# Shaping a nanobody against a B12-binding domain protein

The target is a B12-binding domain-containing protein from a Chloroflexota bacterium, and the sequence shown may be one domain of it. The site is a mostly helical surface where nonpolar side chains lie among glutamates, lysines and an arginine.

Target sequence: MATEKVRVLLAKPALDLHSRGILVVAAALRDAGMEVIYLEASPKVGLREIIQAAMQEDVDVIGMSILSGSPEVIVSKLLRIRDEMGLKHVPVIAGGIFPEEEIEALKAMGIAAIFRPGAPTESIVDAVRELAASKQQC

Starting nanobody: QVQLQESGGGLVQAGGSLRLSCAASGSISNFLYMGWYRQAPGKQREFVAISVGGRDAPAGSVKGRFTISRDNAKNTVYLQMNSLEPEDTAVYYCNVLYDDKKYWGQGTQVTVSA

The two are predicted to dock like this:
Amino acid sequence: MATEKVRVLLAKPALDLHSRGILVVAAALRDAGMEVIYLEASPKVGLREIIQAAMQEDVDVIGMSILSGSPEVIVSKLLRIRDEMGLKHVPVIAGGIFPEEEIEALKAMGIAAIFRPGAPTESIVDAVRELAASKQQC
Amino acid sequence: QVQLQESGGGLVQAGGSLRLSCAASGSISNFLYMGWYRQAPGKQREFVAISVGGRDAPAGSVKGRFTISRDNAKNTVYLQMNSLEPEDTAVYYCNVLYDDKKYWGQGTQVTVSA
Repeated sequence: MATEKVRVLLAKPALDLHSRGILVVAAALRDAGMEVIYLEASPKVGLREIIQAAMQEDVDVIGMSILSGSPEVIVSKLLRIRDEMGLKHVPVIAGGIFPEEEIEALKAMGIAAIFRPGAPTESIVDAVRELAASKQQC
Repeated sequence: QVQLQESGGGLVQAGGSLRLSCAASGSISNFLYMGWYRQAPGKQREFVAISVGGRDAPAGSVKGRFTISRDNAKNTVYLQMNSLEPEDTAVYYCNVLYDDKKYWGQGTQVTVSA
């Protein structure tokens, strides 16, 4: 039986200053025994740098906090970069504010799970654990 | 700087088929994300289908009846609509995602009579 900790990258798009919710999620994941890599927002940390970090840290799951901008634009670009860099097997989850008409499209693009404000942290923890367990069983 | 032109809408009886086309203008090609949305009178716009790098993903409500496809040489995305129902009556819009922006067409009307 594998005893390795689940490794999760948590990040926000550049120039998104809404940090409180993602830090609460990070704490919940750590309390559940996971290793969390949190990338602080910076003008120099774009979507490609997020994917580069996920590759370098060999993470099991990428989590994005999207509280401003267009979710479809941000997600489509992130998933394109993820796939170009060979990480298509690494699931991406997203939390934030999503227009109702965009949610099914975001899932169709390949987001593995979407969490709206007020989602219980336990449900996020459970989803990450499930996604990590189903990612590339070897 | 992307212009989208939908065509192929019209009036069709229930059970019939239509093929919508959307041509993108300019020298830009191989859009990763091209898709279709629709809006019925008095309803919110809803997702219909998206083509993502050679993978097609219809909405659950139209799965098995609608197929999205594309011809990258023509910068054109298609929506094949089979087994049409009156509930499919709407204005259908295509979109592309490019250069951090969404681009929309003007829409084409599809009307399905009982």

Numbering is sequential along each chain and follows no antibody scheme. However plausible they look, the structures and binding effects here are computed, not measured. Each step modifies the running best, initially the starting nanobody, and every replacement is in the binder.

## Step 1

Arg55 in CDR2 hydrogen-bonds to the backbone of target Ala108 and Met109. What does Arg55 to Thr do?

Prediction: The variant ranks lower and cannot be placed confidently on the target. Threonine is probably too short to reach that backbone.

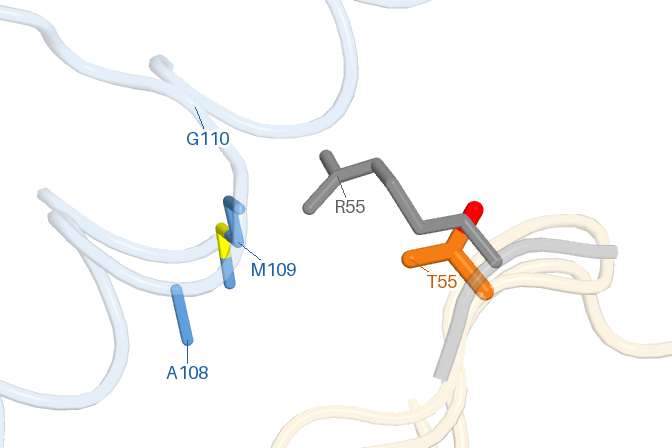
Arg55 to Thr near target Ala108, Met109 and Gly110, with the old side chain gray, the new one orange and target residues blue. Throughout, dashed lines are the polar contacts of just the one model drawn; the description keeps to bonds found in a majority of the models.

## Step 2

Ile28 and Ser29 in CDR1 have no steady target contact. What if Ile28 to Val and Ser29 to Glu accompany Arg55 to Ile?

Prediction: Predicted affinity falls, and no reliable pose emerges. Isoleucine's side chain cannot donate arginine's hydrogen bonds, a likely cause, though the CDR1 replacements may contribute.

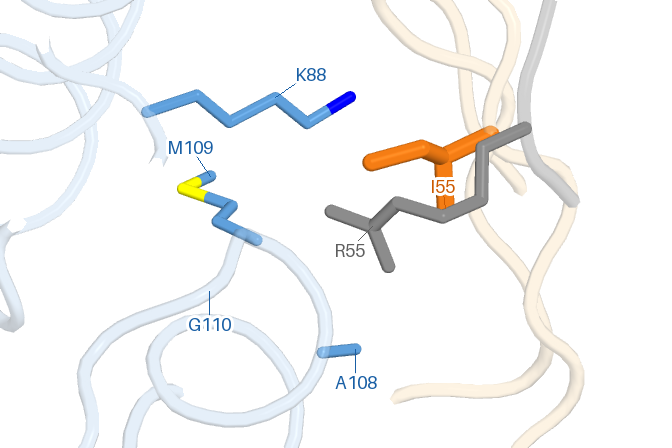
Arg55 to Ile, overlaid on the earlier pose, near target Lys88, Ala108 and Met109.

## Step 3

Lys102 in CDR3 forms salt bridges with target Glu72 and Glu102, while Ala57 in CDR2 grazes target Ala108. How do Arg55 to Tyr, Ala57 to Gly and Lys102 to Arg fare?

Prediction: The design ranks far lower, with its placement uncertain. Binder position 102 stays positive, so its altered shape or the loss of Arg55 may be responsible.

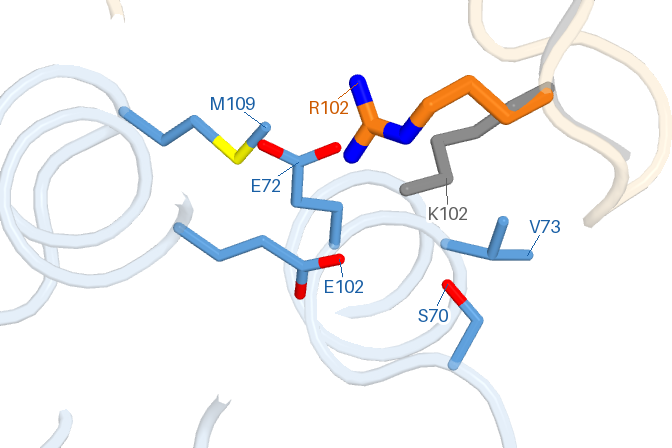
Lys102 to Arg, overlaid on the earlier pose, near target Glu72 and Glu102.

## Step 4

Ile50 in CDR2 rests against target Met109, and Asn95 in CDR3 brushes target Glu72, a partner of binder Lys102. What follows from Ile50 to Leu, Asn95 to Val and Lys102 to Ile?

Prediction: By the model, binding is far less likely, and no pose is dependable. Two nonpolar replacements beside an acidic patch plausibly cost the salt bridges and offer nothing polar in return.

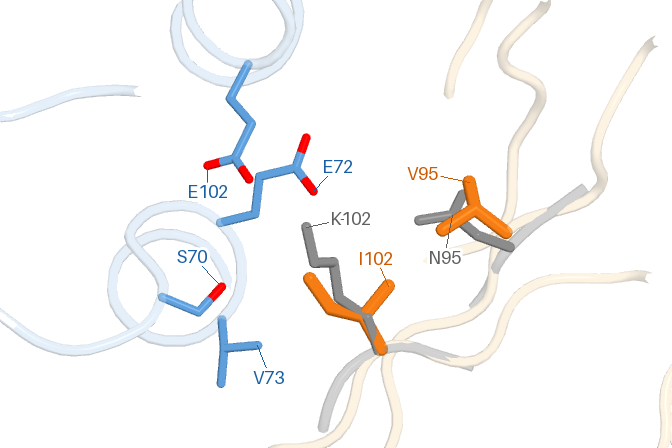
Lys102 to Ile and Asn95 to Val, overlaid on the earlier pose, near target Glu72 and Glu102.

## Step 5

Leu97 in CDR3 lightly touches target Glu72 and Ser76. What happens when Leu97 to Glu joins Arg55 to Leu and Ala57 to Met?

Prediction: Predicted affinity falls sharply, leaving no trustworthy pose. The new glutamate may repel target Glu72, compounding the loss of arginine's hydrogen bonds.

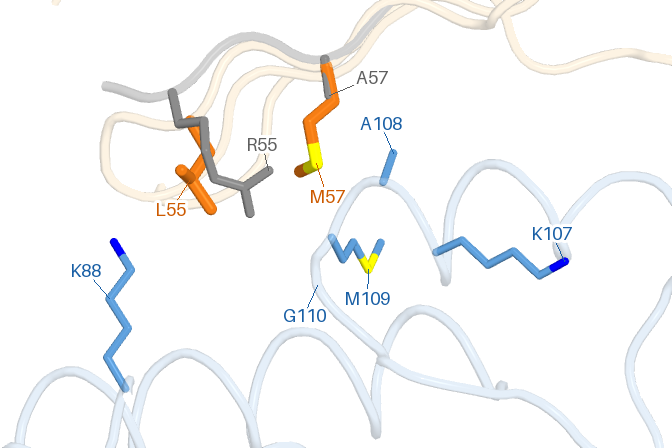
Arg55 to Leu and Ala57 to Met, overlaid on the earlier pose, near target Ala108 and Met109.

## Step 6

Tyr33 in CDR1 lies against target Met109. What is the effect of Tyr33 to Phe, which removes only a hydroxyl?

Prediction: This design ranks higher and becomes the running best. Phe33 contacts target Ser76, Leu79 and Met109. Binder Leu97 now meets Ser76 and Met109, while binder Ile50 loses its Met109 contact. The ring probably settles more easily into this largely nonpolar patch without a hydroxyl that needs water or a bonding partner.

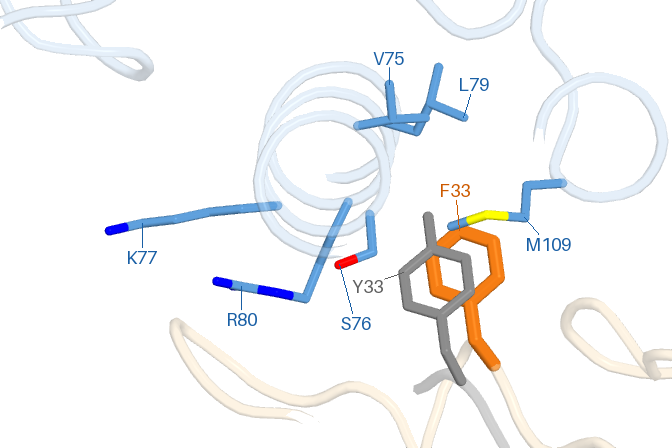
Tyr33 to Phe near target Ser76, Leu79 and Met109.

## Step 7

Lys101 in CDR3 only skims target Val73. Does reversing its charge, Lys101 to Asp, matter?

Prediction: The rank is about unchanged, and the replacement is not kept. Asp101 touches Val73 just as faintly, suggesting that charge counts for little here.

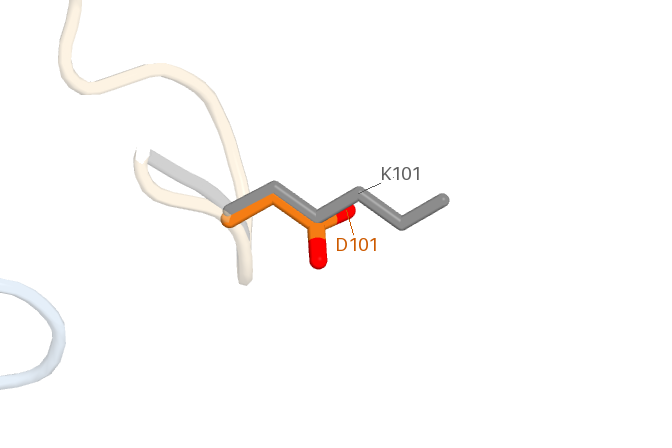
Lys101 to Asp, with no target residue close enough to draw.

## Step 8

In CDR3, Asp99 forms salt bridges with target Lys77 and Arg80, and Asp100 with Lys77. Binder Arg55 now bonds to the backbone of target Ala108. What comes of Arg55 to Gly, Asp99 to Asn and Asp100 to Glu?

Prediction: The variant ranks far lower and lacks a convincing pose. Removing a negative charge and arginine's hydrogen-bond donors probably weakens two parts of the interface at once.

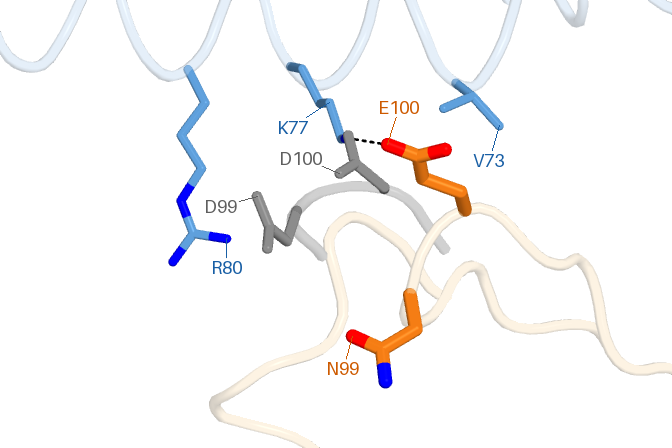
Asp100 to Glu and Asp99 to Asn near target Val73, Lys77 and Arg80.

## Step 9

Binder Phe33 sits against target Ser76, Leu79 and Met109. How does Phe33 to His compare?

Prediction: Predicted affinity falls. His33 hydrogen-bonds to Ser76 but gives up the ring's packing. Binder Leu97 trades Ser76 and Met109 for target Val73, and binder Ile50 regains Met109. One hydrogen bond apparently does not repay the lost nonpolar contact.

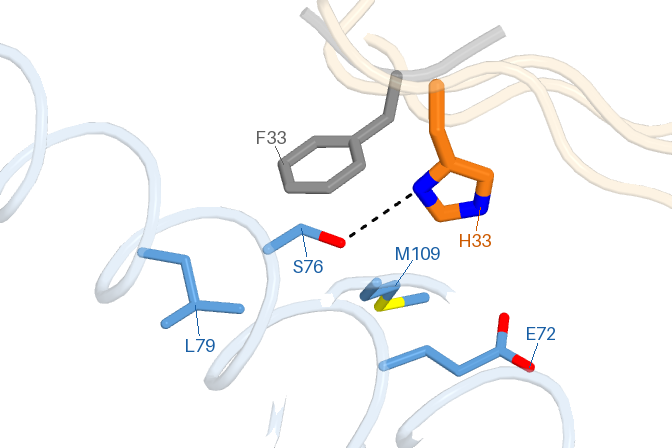
Phe33 to His near target Ser76, Leu79 and Met109.

## Step 10

Binder Ala57 and Arg55 both contact target Ala108, and binder Asp99 pairs with target Lys77 and Arg80. What do Arg55 to Asp, Ala57 to Val and Asp99 to Asn produce?

Prediction: The model finds binding much less likely and settles on no clear pose. As in step 8, losing Arg55 and Asp99 together is a plausible cause, though valine's share is unknown.

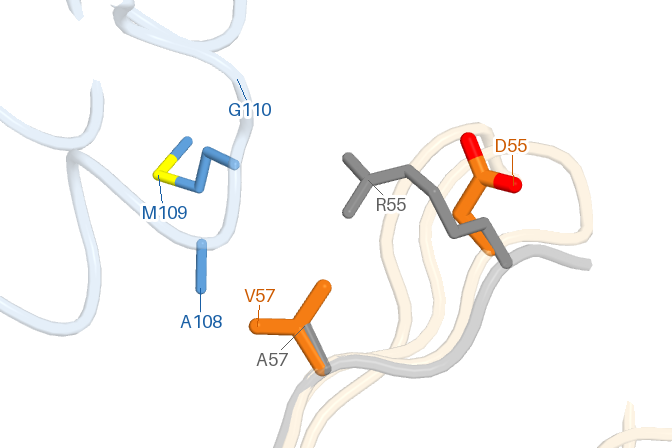
Arg55 to Asp and Ala57 to Val, overlaid on the earlier pose, near target Ala108 and Met109.

## Step 11

Binder Phe33 and Leu97 both cover target Ser76 and Met109, while binder Asp100 pairs with target Lys77. What about Phe33 to Leu, Leu97 to Asp and Asp100 to Asn?

Prediction: Predicted affinity falls steeply, and the pose is unresolved. Losing a ring, putting charge beside a nonpolar patch and removing a salt bridge could each contribute.

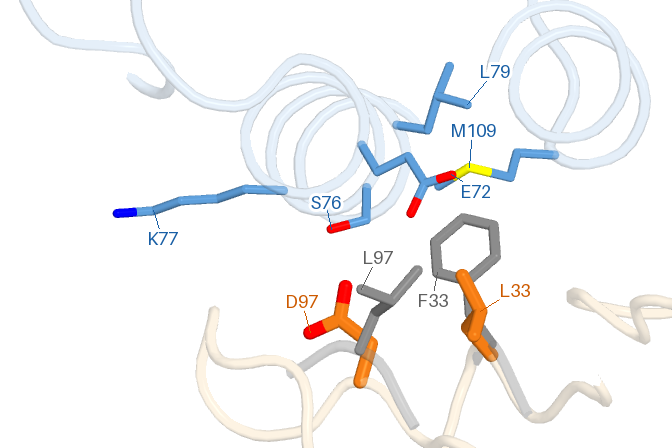
Phe33 to Leu and Leu97 to Asp, overlaid on the earlier pose, near target Glu72, Ser76 and Met109.

## Step 12

Val52 in CDR2 grazes target Ala108 and Met109. How does Val52 to Gly fare with Asp100 to Arg and Lys101 to Asn, beside target Lys77 and Val73?

Prediction: The combination ranks lower. Gly52 has no steady contact, Asn101 still skims Val73, and binder Phe33 loses target Leu79. Arg100 puts positive charge near Lys77, and that repulsion may help outweigh new packing by binder Ile50, Arg55 and Leu97.

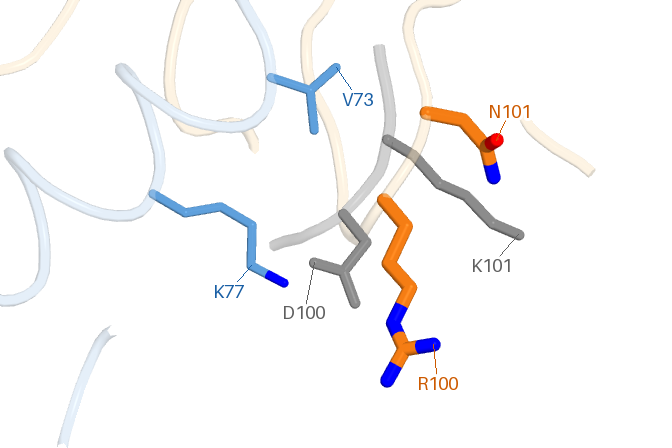
Asp100 to Arg and Lys101 to Asn near target Val73 and Lys77.

## Step 13

Binder Phe33 and Leu97 share target Ser76 and Met109. What results from Phe33 to Ile and Leu97 to Ile, plus the peripheral Lys101 to Arg?

Prediction: Binding becomes less likely, by the model. Ile33 keeps only Ser76, Ile97 moves to target Glu72 and Val73, and Arg101 remains marginal. Binder Ile50 shifts from target Ala108 to Met109, but the two new isoleucines seem poorly shaped to cover that methionine.

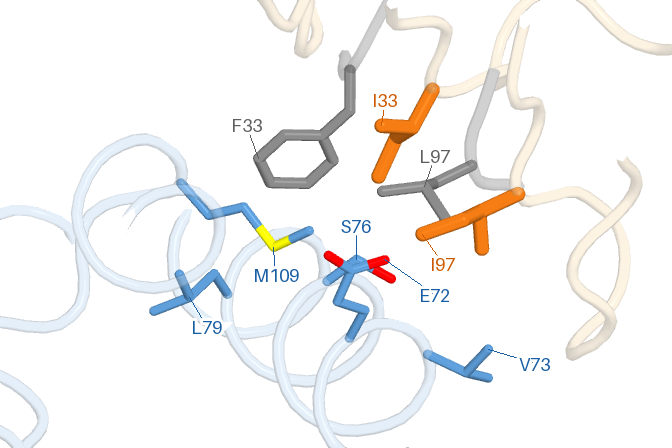
Leu97 to Ile and Phe33 to Ile near target Glu72, Val73, Ser76 and Met109.

## Step 14

Met34 in CDR1 and Asp56 in CDR2 have no steady target contact, whereas Leu97 leans on target Ser76 and Met109. What do Met34 to Ala, Asp56 to Ile and Leu97 to Gly do?

Prediction: Predicted affinity rises, and all three enter the running best. None of the new residues touches the target steadily. Binder Phe33 gains target Glu72 and Val73 while losing Leu79, binder Leu32 moves from target Arg80 to Lys77, and binder Phe47 leaves target Ala108. Glycine may make room for the Phe33 ring, but no single replacement can be credited.

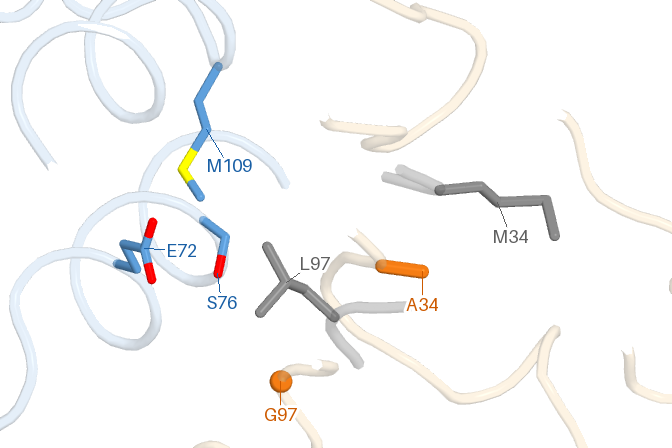
Leu97 to Gly and Met34 to Ala, with target Glu72, Ser76 and Met109.

## Step 15

Binder Leu32 now contacts target Lys77. Binder Val52 and Arg55 meet target Met109, the arginine also bonding to its backbone while lying near target Lys88, a like charge. What follows from Leu32 to Arg, Val52 to Asp and Arg55 to Trp?

Prediction: The design ranks far lower, with no credible placement. Repulsion from Lys77, charge against methionine and a lost hydrogen bond are all possible causes.

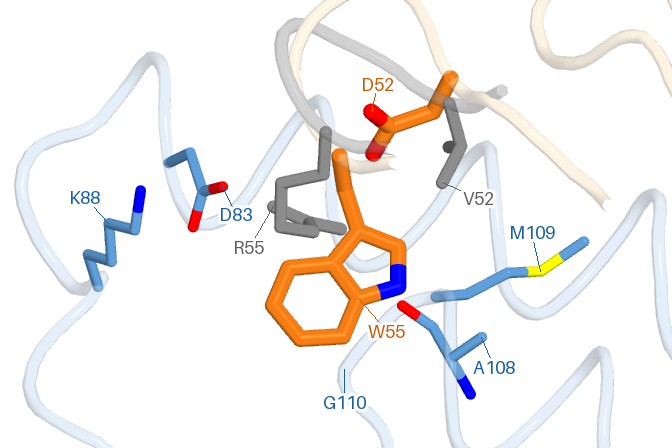
Arg55 to Trp and Val52 to Asp, overlaid on the earlier pose, near target Lys88, Ala108 and Met109.

## Step 16

Binder Asn30 and Ile56 lack steady contacts, and Lys101 brushes target Val73. How do Asn30 to Asp, Ile56 to Asn and Lys101 to Gly compare?

Prediction: Predicted affinity holds about level, so the running best stays. The new residues remain peripheral. Binder Leu32 and Asp99 gain contacts with target Arg80, perhaps offsetting the packing that binder Phe33 and Lys102 lose at target Ser76 and Glu72, respectively.

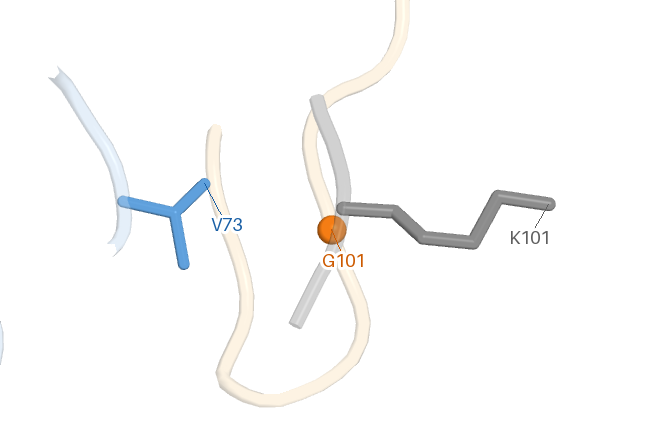
Lys101 to Gly near target Val73.

## Step 17

Binder Phe31 and Asp99 make backbone hydrogen bonds to target Arg80 and Lys77, respectively, and Asn95 just reaches target Glu72. What happens with Phe31 to Trp, Asn95 to Trp and Asp99 to Leu?

Prediction: The variant ranks much lower, and its pose shifts. Trp31 and Leu99 have no steady contact, while Trp95 takes over target Glu72 and Val73 from binder Phe33. The bulky Trp95 may push that ring aside, although the lost hydrogen bonds could matter too.

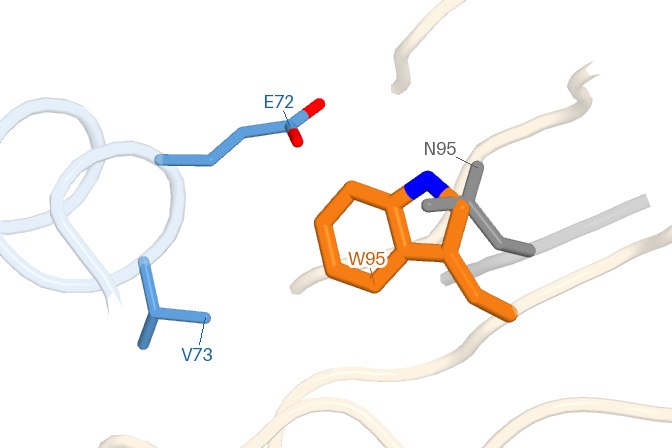
Asn95 to Trp near target Glu72 and Val73.

## What the target wants

The overall best comes from step 14 and carries Tyr33 to Phe, Met34 to Ala, Asp56 to Ile and Leu97 to Gly. It ranks far higher than the start, and its interface is predicted with moderate confidence.

Final nanobody: QVQLQESGGGLVQAGGSLRLSCAASGSISNFLFAGWYRQAPGKQREFVAISVGGRIAPAGSVKGRFTISRDNAKNTVYLQMNSLEPEDTAVYYCNVGYDDKKYWGQGTQVTVSA

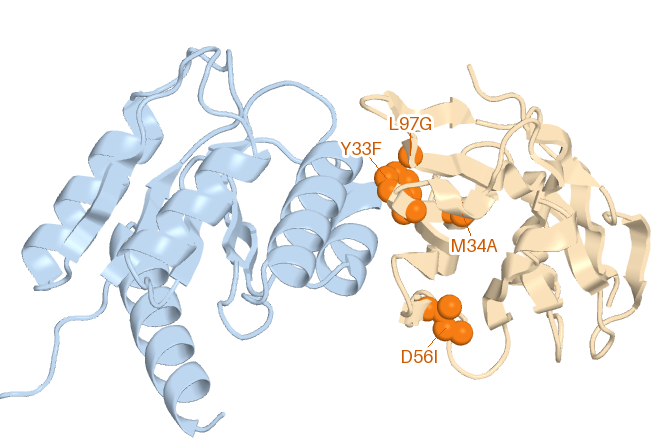
The final complex, with the target pale blue, the binder pale orange and side chains that differ from the start as orange spheres.

The predictions favor a nonpolar aromatic ring at binder position 33, against target Glu72, Val73, Ser76 and Met109. Phenylalanine outranks both tyrosine and histidine in direct comparisons. Glycine at 97 may complement it, though that evidence is shared with two other replacements.

They also favor keeping binder Arg55 for the target backbone around Met109. Every variant lacking it ranks lower, although only threonine is tested alone. Combined replacements suggest keeping binder Lys102 opposite target Glu72 and Glu102, and aspartates at 99 and 100 near target Lys77.

Nonpolar Leu32, Ile50 and Val52 supply further binder packing. In the framework, Tyr37 hydrogen-bonds to target Glu72, Arg45 pairs with target Glu101, and Phe47 and Gly60 meet target Glu104, though none of the four is varied.

Binder position 101 appears tolerant, as may 30 and 56. By the model, the things to avoid are polar groups at 33 and, more tentatively, acids at 52 or 97, positive charge facing target Lys77, and bulk at 95.